# Side-chain swaps in a nanobody against a HutD-family protein

The surface covered by the nanobody lay mostly on β-strands of its target, a HutD-family protein from Alphaproteobacteria, where arginines and polar residues were interspersed with hydrophobic side chains.

Target sequence: MQIFRYADRSPMPWKNGQGTTTEIAAAPAGAGLEDFDWRLSIARMEADAPFSAFPGILRTLSVIEGSGLTLAVEGERPVTLDQDSAPHRFAADRPAEGRLLDGPVSNLNIMTRRTSCTHMMRRVRFQGELQVSVTGTLLVLCHTGGIGIGGASLGPLDCALIEDTEKAALHCSAASTVFLIDIFRD

Starting nanobody sequence: DVQLVESGGGLVQPGGSLRLSCAASGRTFSTYAMGWFRQAPGKEREFVVAISSSGGTADAVSLEGRFTISRDNAKNTVYLQINSLRPEDTAVYYCASSKRDNDVLDDNGGFADYWGQGTLVTVSS

Predicted structure:
Amino acid sequence: MQIFRYADRSPMPWKNGQGTTTEIAAAPAGAGLEDFDWRLSIARMEADAPFSAFPGILRTLSVIEGSGLTLAVEGERPVTLDQDSAPHRFAADRPAEGRLLDGPVSNLNIMTRRTSCTHMMRRVRFQGELQVSVTGTLLVLCHTGGIGIGGASLGPLDCALIEDTEKAALHCSAASTVFLIDIFRD
Amino acid sequence: DVQLVESGGGLVQPGGSLRLSCAASGRTFSTYAMGWFRQAPGKEREFVVAISSSGGTADAVSLEGRFTISRDNAKNTVYLQINSLRPEDTAVYYCASSKRDNDVLDDNGGFADYWGQGTLVTVSS
């Protein structure tokens, strides 16, 4: 199990200056934006902006802070996303833009290269015990509250990477919200 | 062998409430995780709520806390309380459980070993 702490991250400014992206984890190790198999990141949008296109990439986006945004992907009906919306999947290789509803937004993104793997992102609230299946790589990101896993504690925006097991046990004493992100090969 | 039978589905108005029941037969499952899933017409089955054998609960955040699960181990019965019903809650609701040595419900039903046949909830104005 690997732990990626919020306090250890360095945001990367966008070229247009209208936001930042913070990488949480990626594979393979040392991969850049052109050759990752998968990438988990947080984008902070300060203004309306186009999304970078990523050839061959499937992307899922969830709003984690702020009032939300309207996501417009070419050839699809626009969708409004806020912190209560289900994670939204779209083709990252189509032109897309985000329009903020009211003020800055932070959003969580999982991207997978279609030729290598795919993903599913879920946001779950729980209290007590939660056991989940692991079918490949599981990323567990604490959104609110605090989560225990494998003897480690996750605070807000801390992430655990779990693989080479069939299940993971999570626990919390107070109601907490978590992103569960499965990454698996076809 | 476990059989799960859902009941309590029906027609309700928006803003109403409904309580679904899931009776289990064949074995005592106080050590099993139990859950509710739903499938709207033309959509994939989705996770609603789960309850562990120890009484811990989990729910999909997108459902805004409107769905509450409880269990009565003496009756081998699990309940789903649905409040503030909306037209988009129209679906077939399924009860599910894990094997008795497994306290895990995957939100895809990946570890759910037993499924009920479902009960229809229709929300219309």
């Amino acid at each position: 199990m690997q732990i990626f702490r919020y306090a250890d991250r360095s945001p990367m400014p966008w070229k247009n200056g209208q936001g930042t992206t913070t990488e949480i984890a990626a594979a393979p190790a040392g991969a850049g934006l052109e050759d990752f198999d998968w990438r988990l990141s947080i984008a902070r949008m300060e203004a309306d902006a186009p999304f970078s296109a990523f050839p061959g990439i499937l992307r899922t986006l969830s709003v984690i802070e702020g009032s939300g945004l309207t996501l417009a992907v070419e050839g699809e009906r626009p969708v409004t996303l806020d912190q209560d919306s289900a994670p939204h999947r779209f083709a990252a290789d189509r032109p897309a833009e985000g329009r903020l509803l009211d003020g800055p937004v932070s959003n969580l993104n999982i991207m997978t290269r279609r030729t290598s793997c795919t993903h599913m992102m879920r946001r779950v609230r729980f209290q007590g015990e939660l056991q989940v299946s692991v079918t490949g790589t599981l990323l567990v990101l604490c959104h609110t509250g605090g989560i225990g896993i494998g003897g480690a504690s996750l605070g807000p925006l801390d992430c655990a990477l779990i693989e080479d097991t069939e299940k993971a046990a999570l626990h919390c004493s107070a109601a907490s919200t978590v992103f569960l992100i499965d990454i698996f090969r076809d | 062998d476990v059989q799960l039978v859902e009941s309590g589905g029906g027609l309700v108005q928006p803003g109403g409430s409904l309580r679904l029941s899931c009776a289990a037969s064949g074995r005592t499952f106080s050590t099993y995780a139990m859950g509710w899933f739903r499938q709207a017409p033309g959509k994939e089955r989705e996770f609603v709520v789960a309850i562990s054998s120890s009484g811990g609960t989990a729910d999909a955040v997108s459902l805004e806390g409107r769905f509450t699960i409880s269990r009565d181990n003496a009756k081998n019965t699990v309940y789903l309380q649905i409040n503030s019903l909306r037209p988009e809650d129209t679906a077939v609701y399924y009860c599910a459980s894990s094997k008795r040595d497994n306290d895990v419900l995957d939100d895809n039903g990946g570890f759910a070993d037993y499924w009920g046949q479902g009960t229809l909830v229709t929300v219309s104005s």

All structures and binding outcomes described here came from prediction, not measurement. Residues were numbered sequentially along each chain, without an antibody numbering scheme.

At the outset, the nanobody's CDR2 and adjoining framework residue Val61 ran alongside target Arg123 to Gln127, while CDR3 reached target Arg122, Ser133 and Lys167. Each step altered the nanobody and was compared with the incumbent, the best design up to that point.

## p.Gly56Ser + p.Asp59Arg

In CDR2, Gly56 grazed target Gln127, while Asp59 held target Arg125 through a backbone hydrogen bond, packing and a salt bridge. In terms of predicted binding, the pair was a large step backward from the incumbent. No reliable pose emerged. Two facing arginines would probably repel, although the effects of the two swaps were not separated.

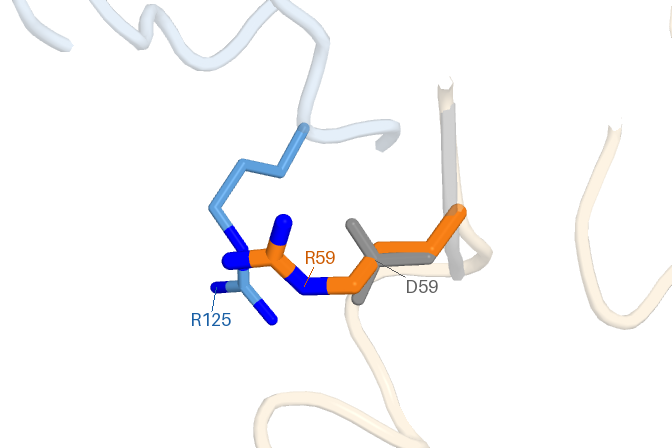
Close-up of p.Asp59Arg laid onto the earlier pose near target Arg125, with the old side chain gray, the new one orange and the target blue. Here and below, any dashes link polar atoms that lie close in one sampled model; the text follows the consensus of the predictions, so the two can differ.

## p.Ala58Glu

Ala58 of CDR2 rested against target Phe126. What this swap did to predicted binding was reduce it sharply. The variant could not be placed with confidence, plausibly because a carboxylate is costly to bury among hydrophobic side chains.

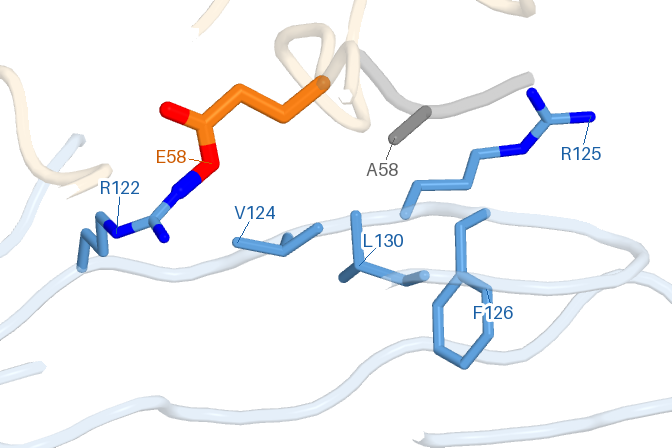
The p.Ala58Glu swap with target Arg122, Val124, Arg125, Phe126 and Leu130.

## p.Asp59Gly

This step replaced only Asp59, the salt-bridge partner of target Arg125. The variant showed poorer predicted binding, and its pose was uncertain. Glycine probably cost both the charge pairing and some of the rigidity that favors backbone hydrogen bonding.

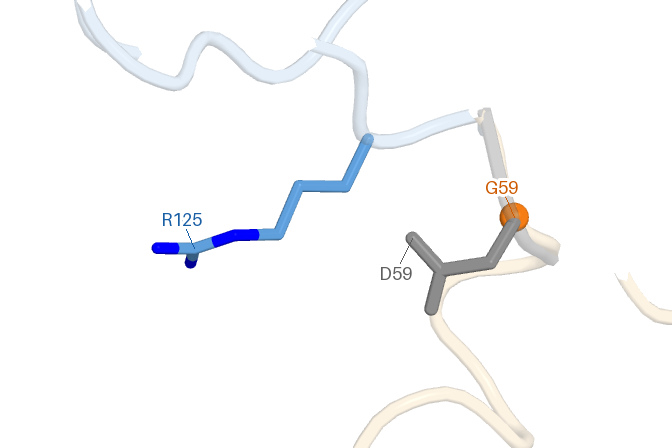
The p.Asp59Gly swap beside target Arg125.

## p.Gly56Leu

Gly56 made only a glancing contact with target Gln127. With leucine there, predicted binding was greatly diminished, and no dependable pose was found. The slight original contact did not explain this; the loop may need glycine's small size or its backbone freedom.

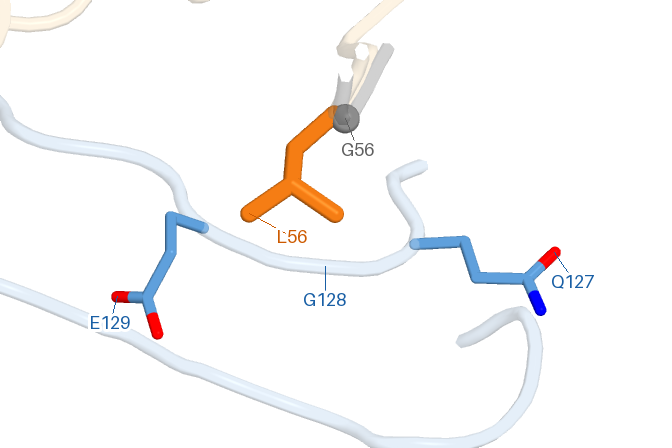
The p.Gly56Leu swap laid onto the earlier pose near target Gln127, Gly128 and Glu129.

## p.Asp101Trp

Asp101 of CDR3 had no consistent contact with the target. In terms of predicted binding, tryptophan was a major setback. The complex was not modelled with confidence, and the contacts offered no explanation, though so large a ring might have disturbed the loop.

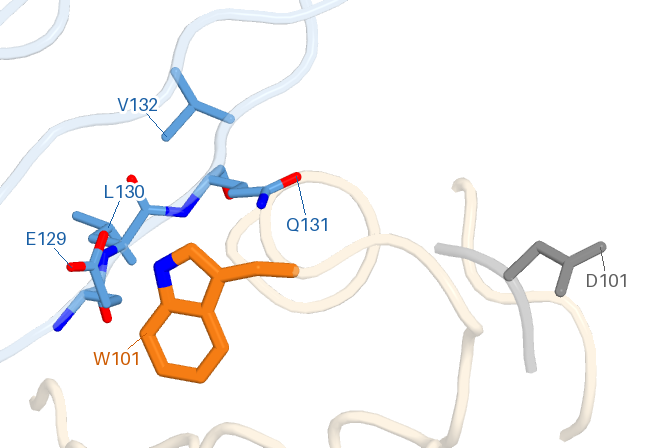
The p.Asp101Trp swap laid onto the earlier pose near target Glu129 to Val132.

## p.Val104Asn

Val104 of CDR3 brushed target Gln131. The swap did essentially nothing to predicted binding. Asparagine kept the same light contact, while nanobody Asp106 stopped packing against target Ser133. The position seemed exposed enough to accept a polar group, and the incumbent stayed.

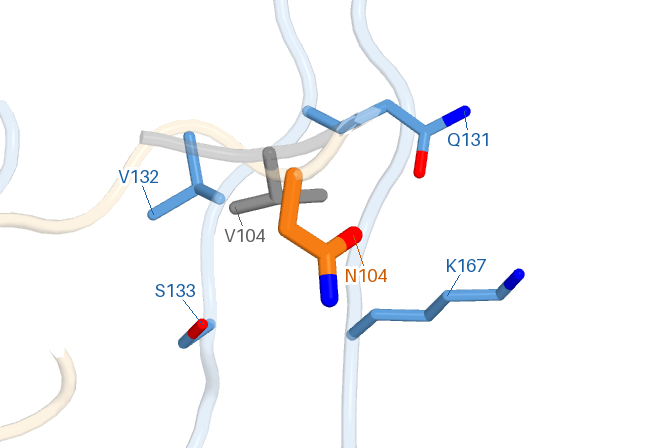
The p.Val104Asn swap with target Gln131, Val132, Ser133 and Lys167.

## p.Thr57Phe + p.Asp103Thr

Thr57 of CDR2 formed a backbone hydrogen bond with target Gln127, and Asp103 of CDR3 skimmed target Gln131. The variant showed about the same predicted binding and was not kept. Phe57 preserved the bond, which required no particular side chain. Thr103 hydrogen-bonded to the backbone of target Glu129 and packed against Leu130, without evident net benefit.

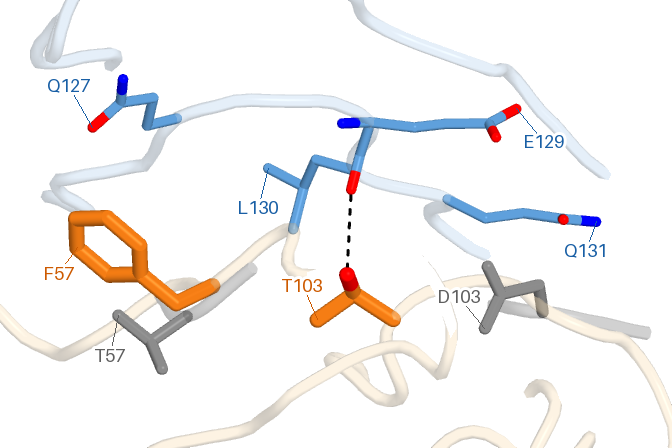
The p.Thr57Phe + p.Asp103Thr swaps near target Gln127, Glu129, Leu130 and Gln131, with the old binder laid onto the new pose.

## p.Leu105Gly

Leu105 of CDR3 was only marginally in contact with target Gln131. In the glycine mutant, predicted binding fell steeply, and no trustworthy pose remained. Losing so faint a contact hardly accounted for this, and a more flexible CDR3 was a possible cause.

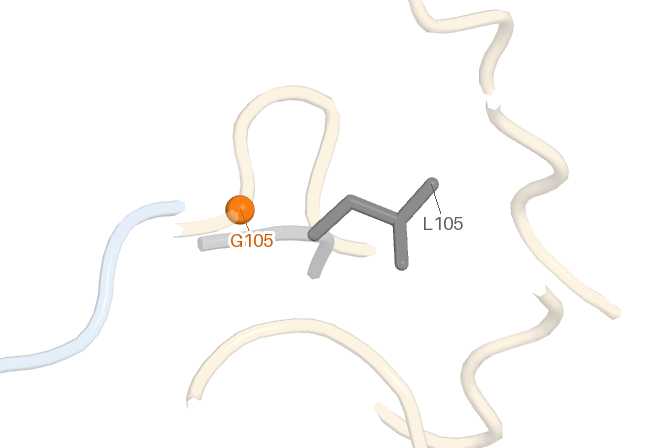
The p.Leu105Gly swap laid onto the earlier pose, with no target residue close enough to be drawn.

## p.Asn108Ile

Asn108 of CDR3 had no stable partner on the target. In terms of predicted binding, isoleucine was neither a gain nor a loss. It only just reached target Arg122, apparently too little to matter, and asparagine was retained.

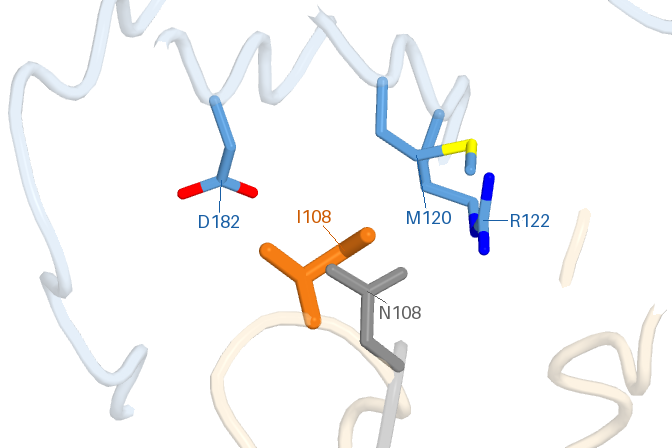
The p.Asn108Ile swap near target Met120, Arg122 and Asp182, with the old binder laid onto the new pose.

## p.Leu105Val

Leu105, with its faint contact to target Gln131, was here shortened to valine. The swap improved predicted binding, and the variant became the incumbent. Val105 packed against target Leu130, although nanobody Asp106 lost its hydrogen bond and packing with target Ser133. A β-branched residue may have offered hydrophobic contact while favoring an extended backbone, neither of which glycine would do.

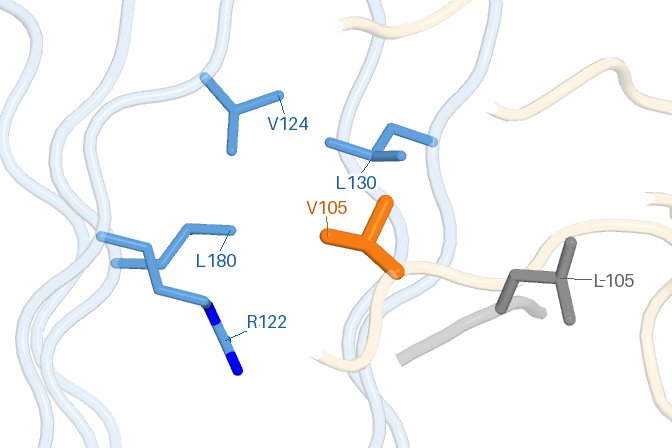
The p.Leu105Val swap with target Arg122, Val124, Leu130 and Leu180.

## p.Asp59Glu + p.Asn102Tyr

Asp59 remained paired with target Arg125, whereas Asn102 of CDR3 made no lasting contact. The variant showed much poorer predicted binding. With no convincing pose, neither swap could be blamed from this step alone.

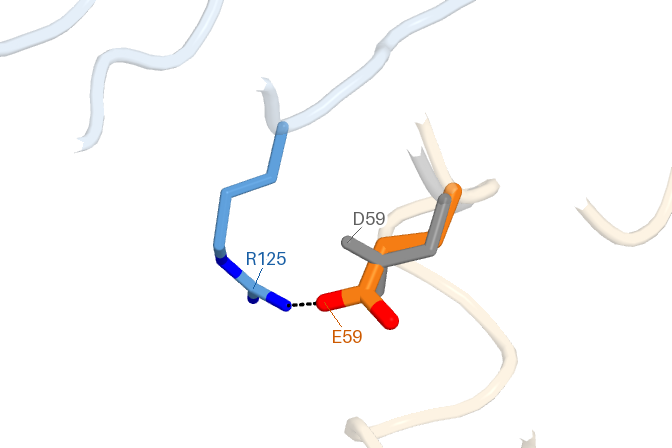
The p.Asp59Glu swap beside target Arg125.

## p.Asp59Glu

Asp59, which bonded to and packed against target Arg125, was next lengthened on its own. In this mutant, predicted binding was diminished. Glu59 kept the backbone bond and salt bridge but lost the packing, so the longer acid perhaps fitted less snugly. The milder decline suggested that Tyr102 had added to the preceding loss.

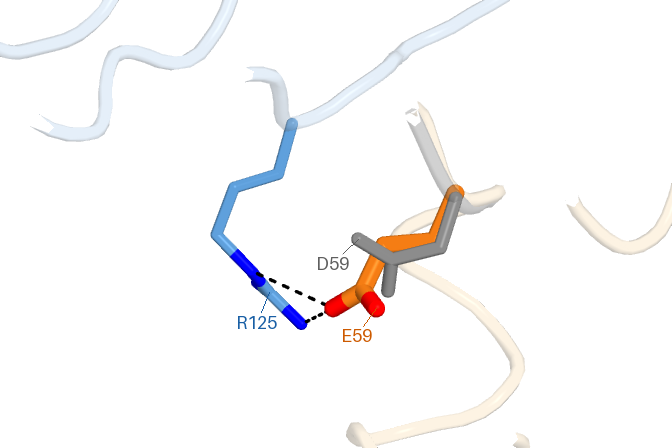
The single p.Asp59Glu swap with target Arg125.

## p.Asp107Tyr

Asp107 of CDR3 formed a salt bridge with target Arg122. In terms of predicted binding, tyrosine was a large improvement over the incumbent, which it replaced. Tyr107 gave up the salt bridge and packed against target Val124, Val132 and Leu180. Covering this hydrophobic patch was probably worth more than an ion pair that competed with water.

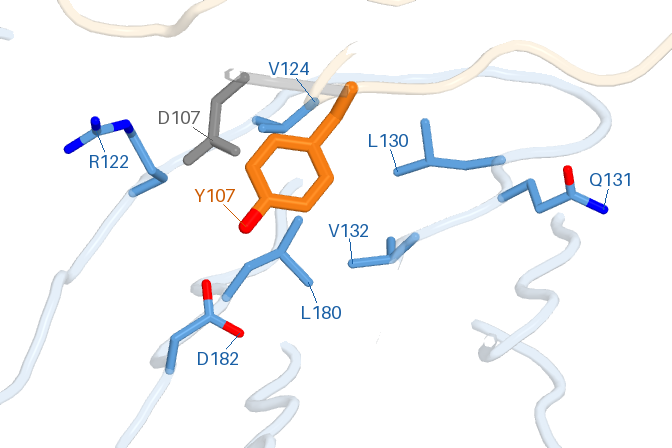
The p.Asp107Tyr swap near target Arg122, Val124, Val132 and Leu180, with the old binder laid onto the new pose.

## p.Asp106Asn

In the new incumbent, Asp106 of CDR3 lay at the edge of contact with target Ser133. The swap made little difference to predicted binding and was not adopted. Asn106 hydrogen-bonded to that serine and packed against it, suggesting that a small polar group sufficed, with or without charge.

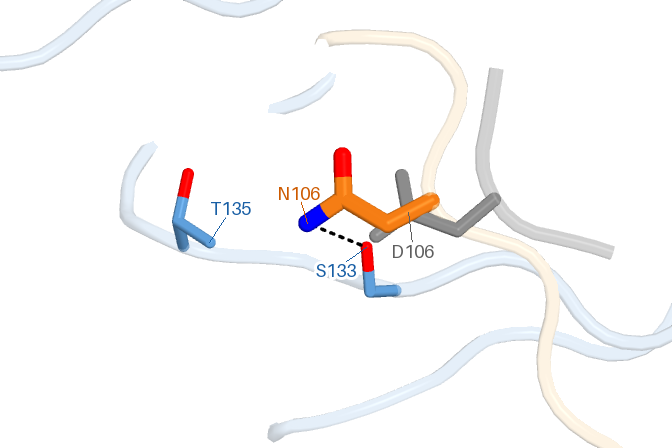
The p.Asp106Asn swap near target Ser133 and Thr135, with the old binder laid onto the new pose.

## p.Asp106Phe

The same Asp106, loosely adjoining target Ser133, was changed to phenylalanine. The variant showed far poorer predicted binding. Phe106 merely grazed target Leu130 and Gln131. Unlike aspartate or asparagine, the ring could not hydrogen-bond to the serine, and it apparently found no pocket in exchange.

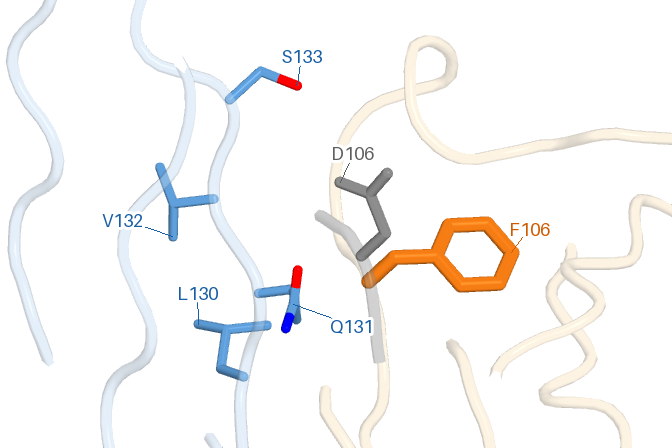
The p.Asp106Phe swap with target Leu130 to Ser133.

## p.Ala58Leu + p.Asp59Glu

Ala58 lay against target Phe126, and Asp59 held target Arg125. In the double mutant, predicted binding was enhanced, and both swaps were carried forward. Leu58 packed against target Val124, Phe126 and Leu180, while Glu59 kept the backbone bond, packing and salt bridge. Nanobody Asp106 also regained its hydrogen bond to target Ser133, and Tyr107 gained packing with target Asp182.

Leucine plausibly filled hydrophobic space that alanine left empty and that glutamate had not suited. Glu59 alone had been unfavorable, but in an earlier incumbent, so the credit could not be firmly divided.

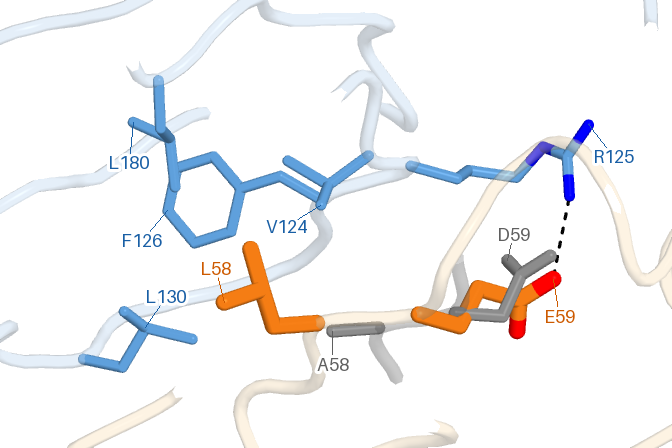
The p.Ala58Leu + p.Asp59Glu swaps with target Val124, Arg125, Phe126, Leu130 and Leu180.

## p.Leu58Ile + p.Glu59Val

Leu58 sat against target Val124, Phe126 and Leu180, and Glu59 paired with target Arg125. In terms of predicted binding, the two swaps were a large step backward. The nanobody adopted a different pose: Ile58 met target Arg122, Leu130, Val132 and Leu180, while Val59 packed against target Gln131 and bonded to its backbone. Losing the acid may have released CDR2 from its strand, although isoleucine's shape could also have contributed.

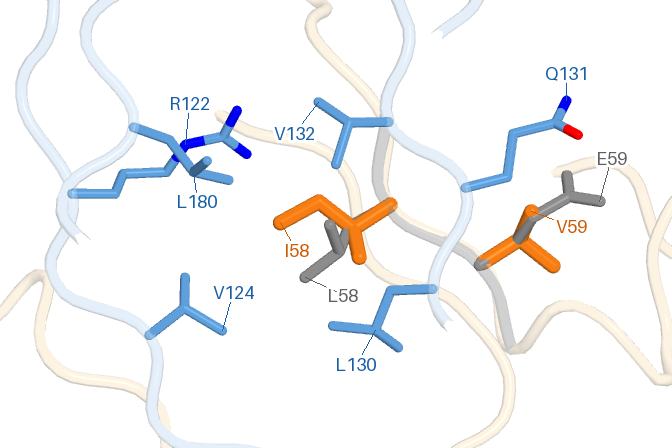
The p.Leu58Ile + p.Glu59Val swaps near target Arg122, Leu130, Gln131, Val132 and Leu180, with the old binder laid onto the new pose.

## p.Asn108Trp

By this stage, Asn108 hydrogen-bonded to target Arg122 and Asp182. The swap severely reduced predicted binding and left the pose unresolved. Isoleucine had been tolerated before these bonds formed; tryptophan probably broke them and crowded the site.

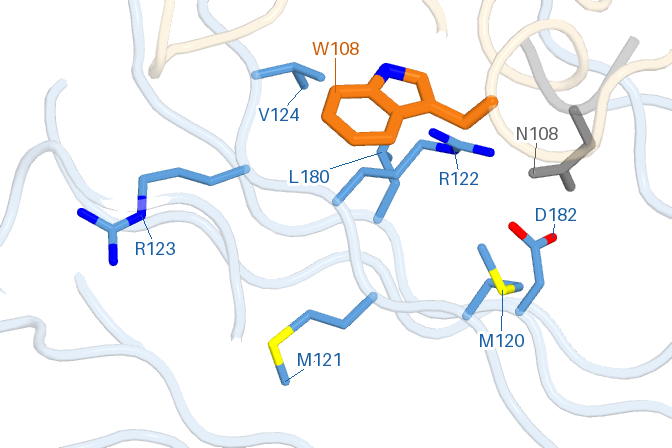
The p.Asn108Trp swap laid onto the earlier pose near target Met120, Arg122 and Asp182.

## The resulting design and the target's preferences

The best design carried p.Ala58Leu + p.Asp59Glu + p.Leu105Val + p.Asp107Tyr. Its interface was modelled with confidence, and it was predicted to bind far better than the starting nanobody.

Final nanobody sequence: DVQLVESGGGLVQPGGSLRLSCAASGRTFSTYAMGWFRQAPGKEREFVVAISSSGGTLEAVSLEGRFTISRDNAKNTVYLQINSLRPEDTAVYYCASSKRDNDVVDYNGGFADYWGQGTLVTVSS

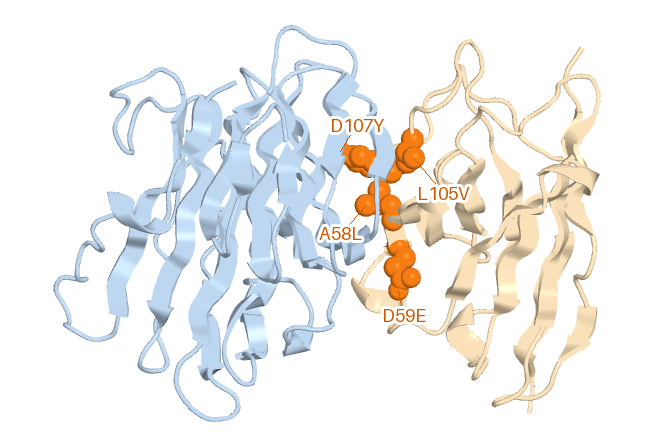
The whole final complex, with the target pale blue, the binder pale orange and the side chains that differ from the start as orange spheres.

The predictions favored a binder that paired with two target strands and covered the hydrophobic surface between them. Nanobody Thr57, Glu59 and Val61 made backbone bonds with target Gln127, Arg125 and Arg123, respectively, while Val105 did so with target Gln131 and Ser133. Nanobody Leu58 and Tyr107 together covered target Val124, Phe126, Val132 and Leu180, with the tyrosine also hydrogen-bonding to target Asp182.

On the nanobody, the preferred side chains were therefore leucine at 58, an acid at 59 facing target Arg125, valine at 105 and tyrosine at 107. Small polar residues suited 106, beside target Ser133, and 108, beside target Arg122 and Asp182. Positions 57, 103 and 104 appeared more permissive when tested. The predictions argued against placing an acid at 58, removing the acid at 59, putting glycine at 105, or adding bulk at 56, 101, 106, 108 and possibly 102.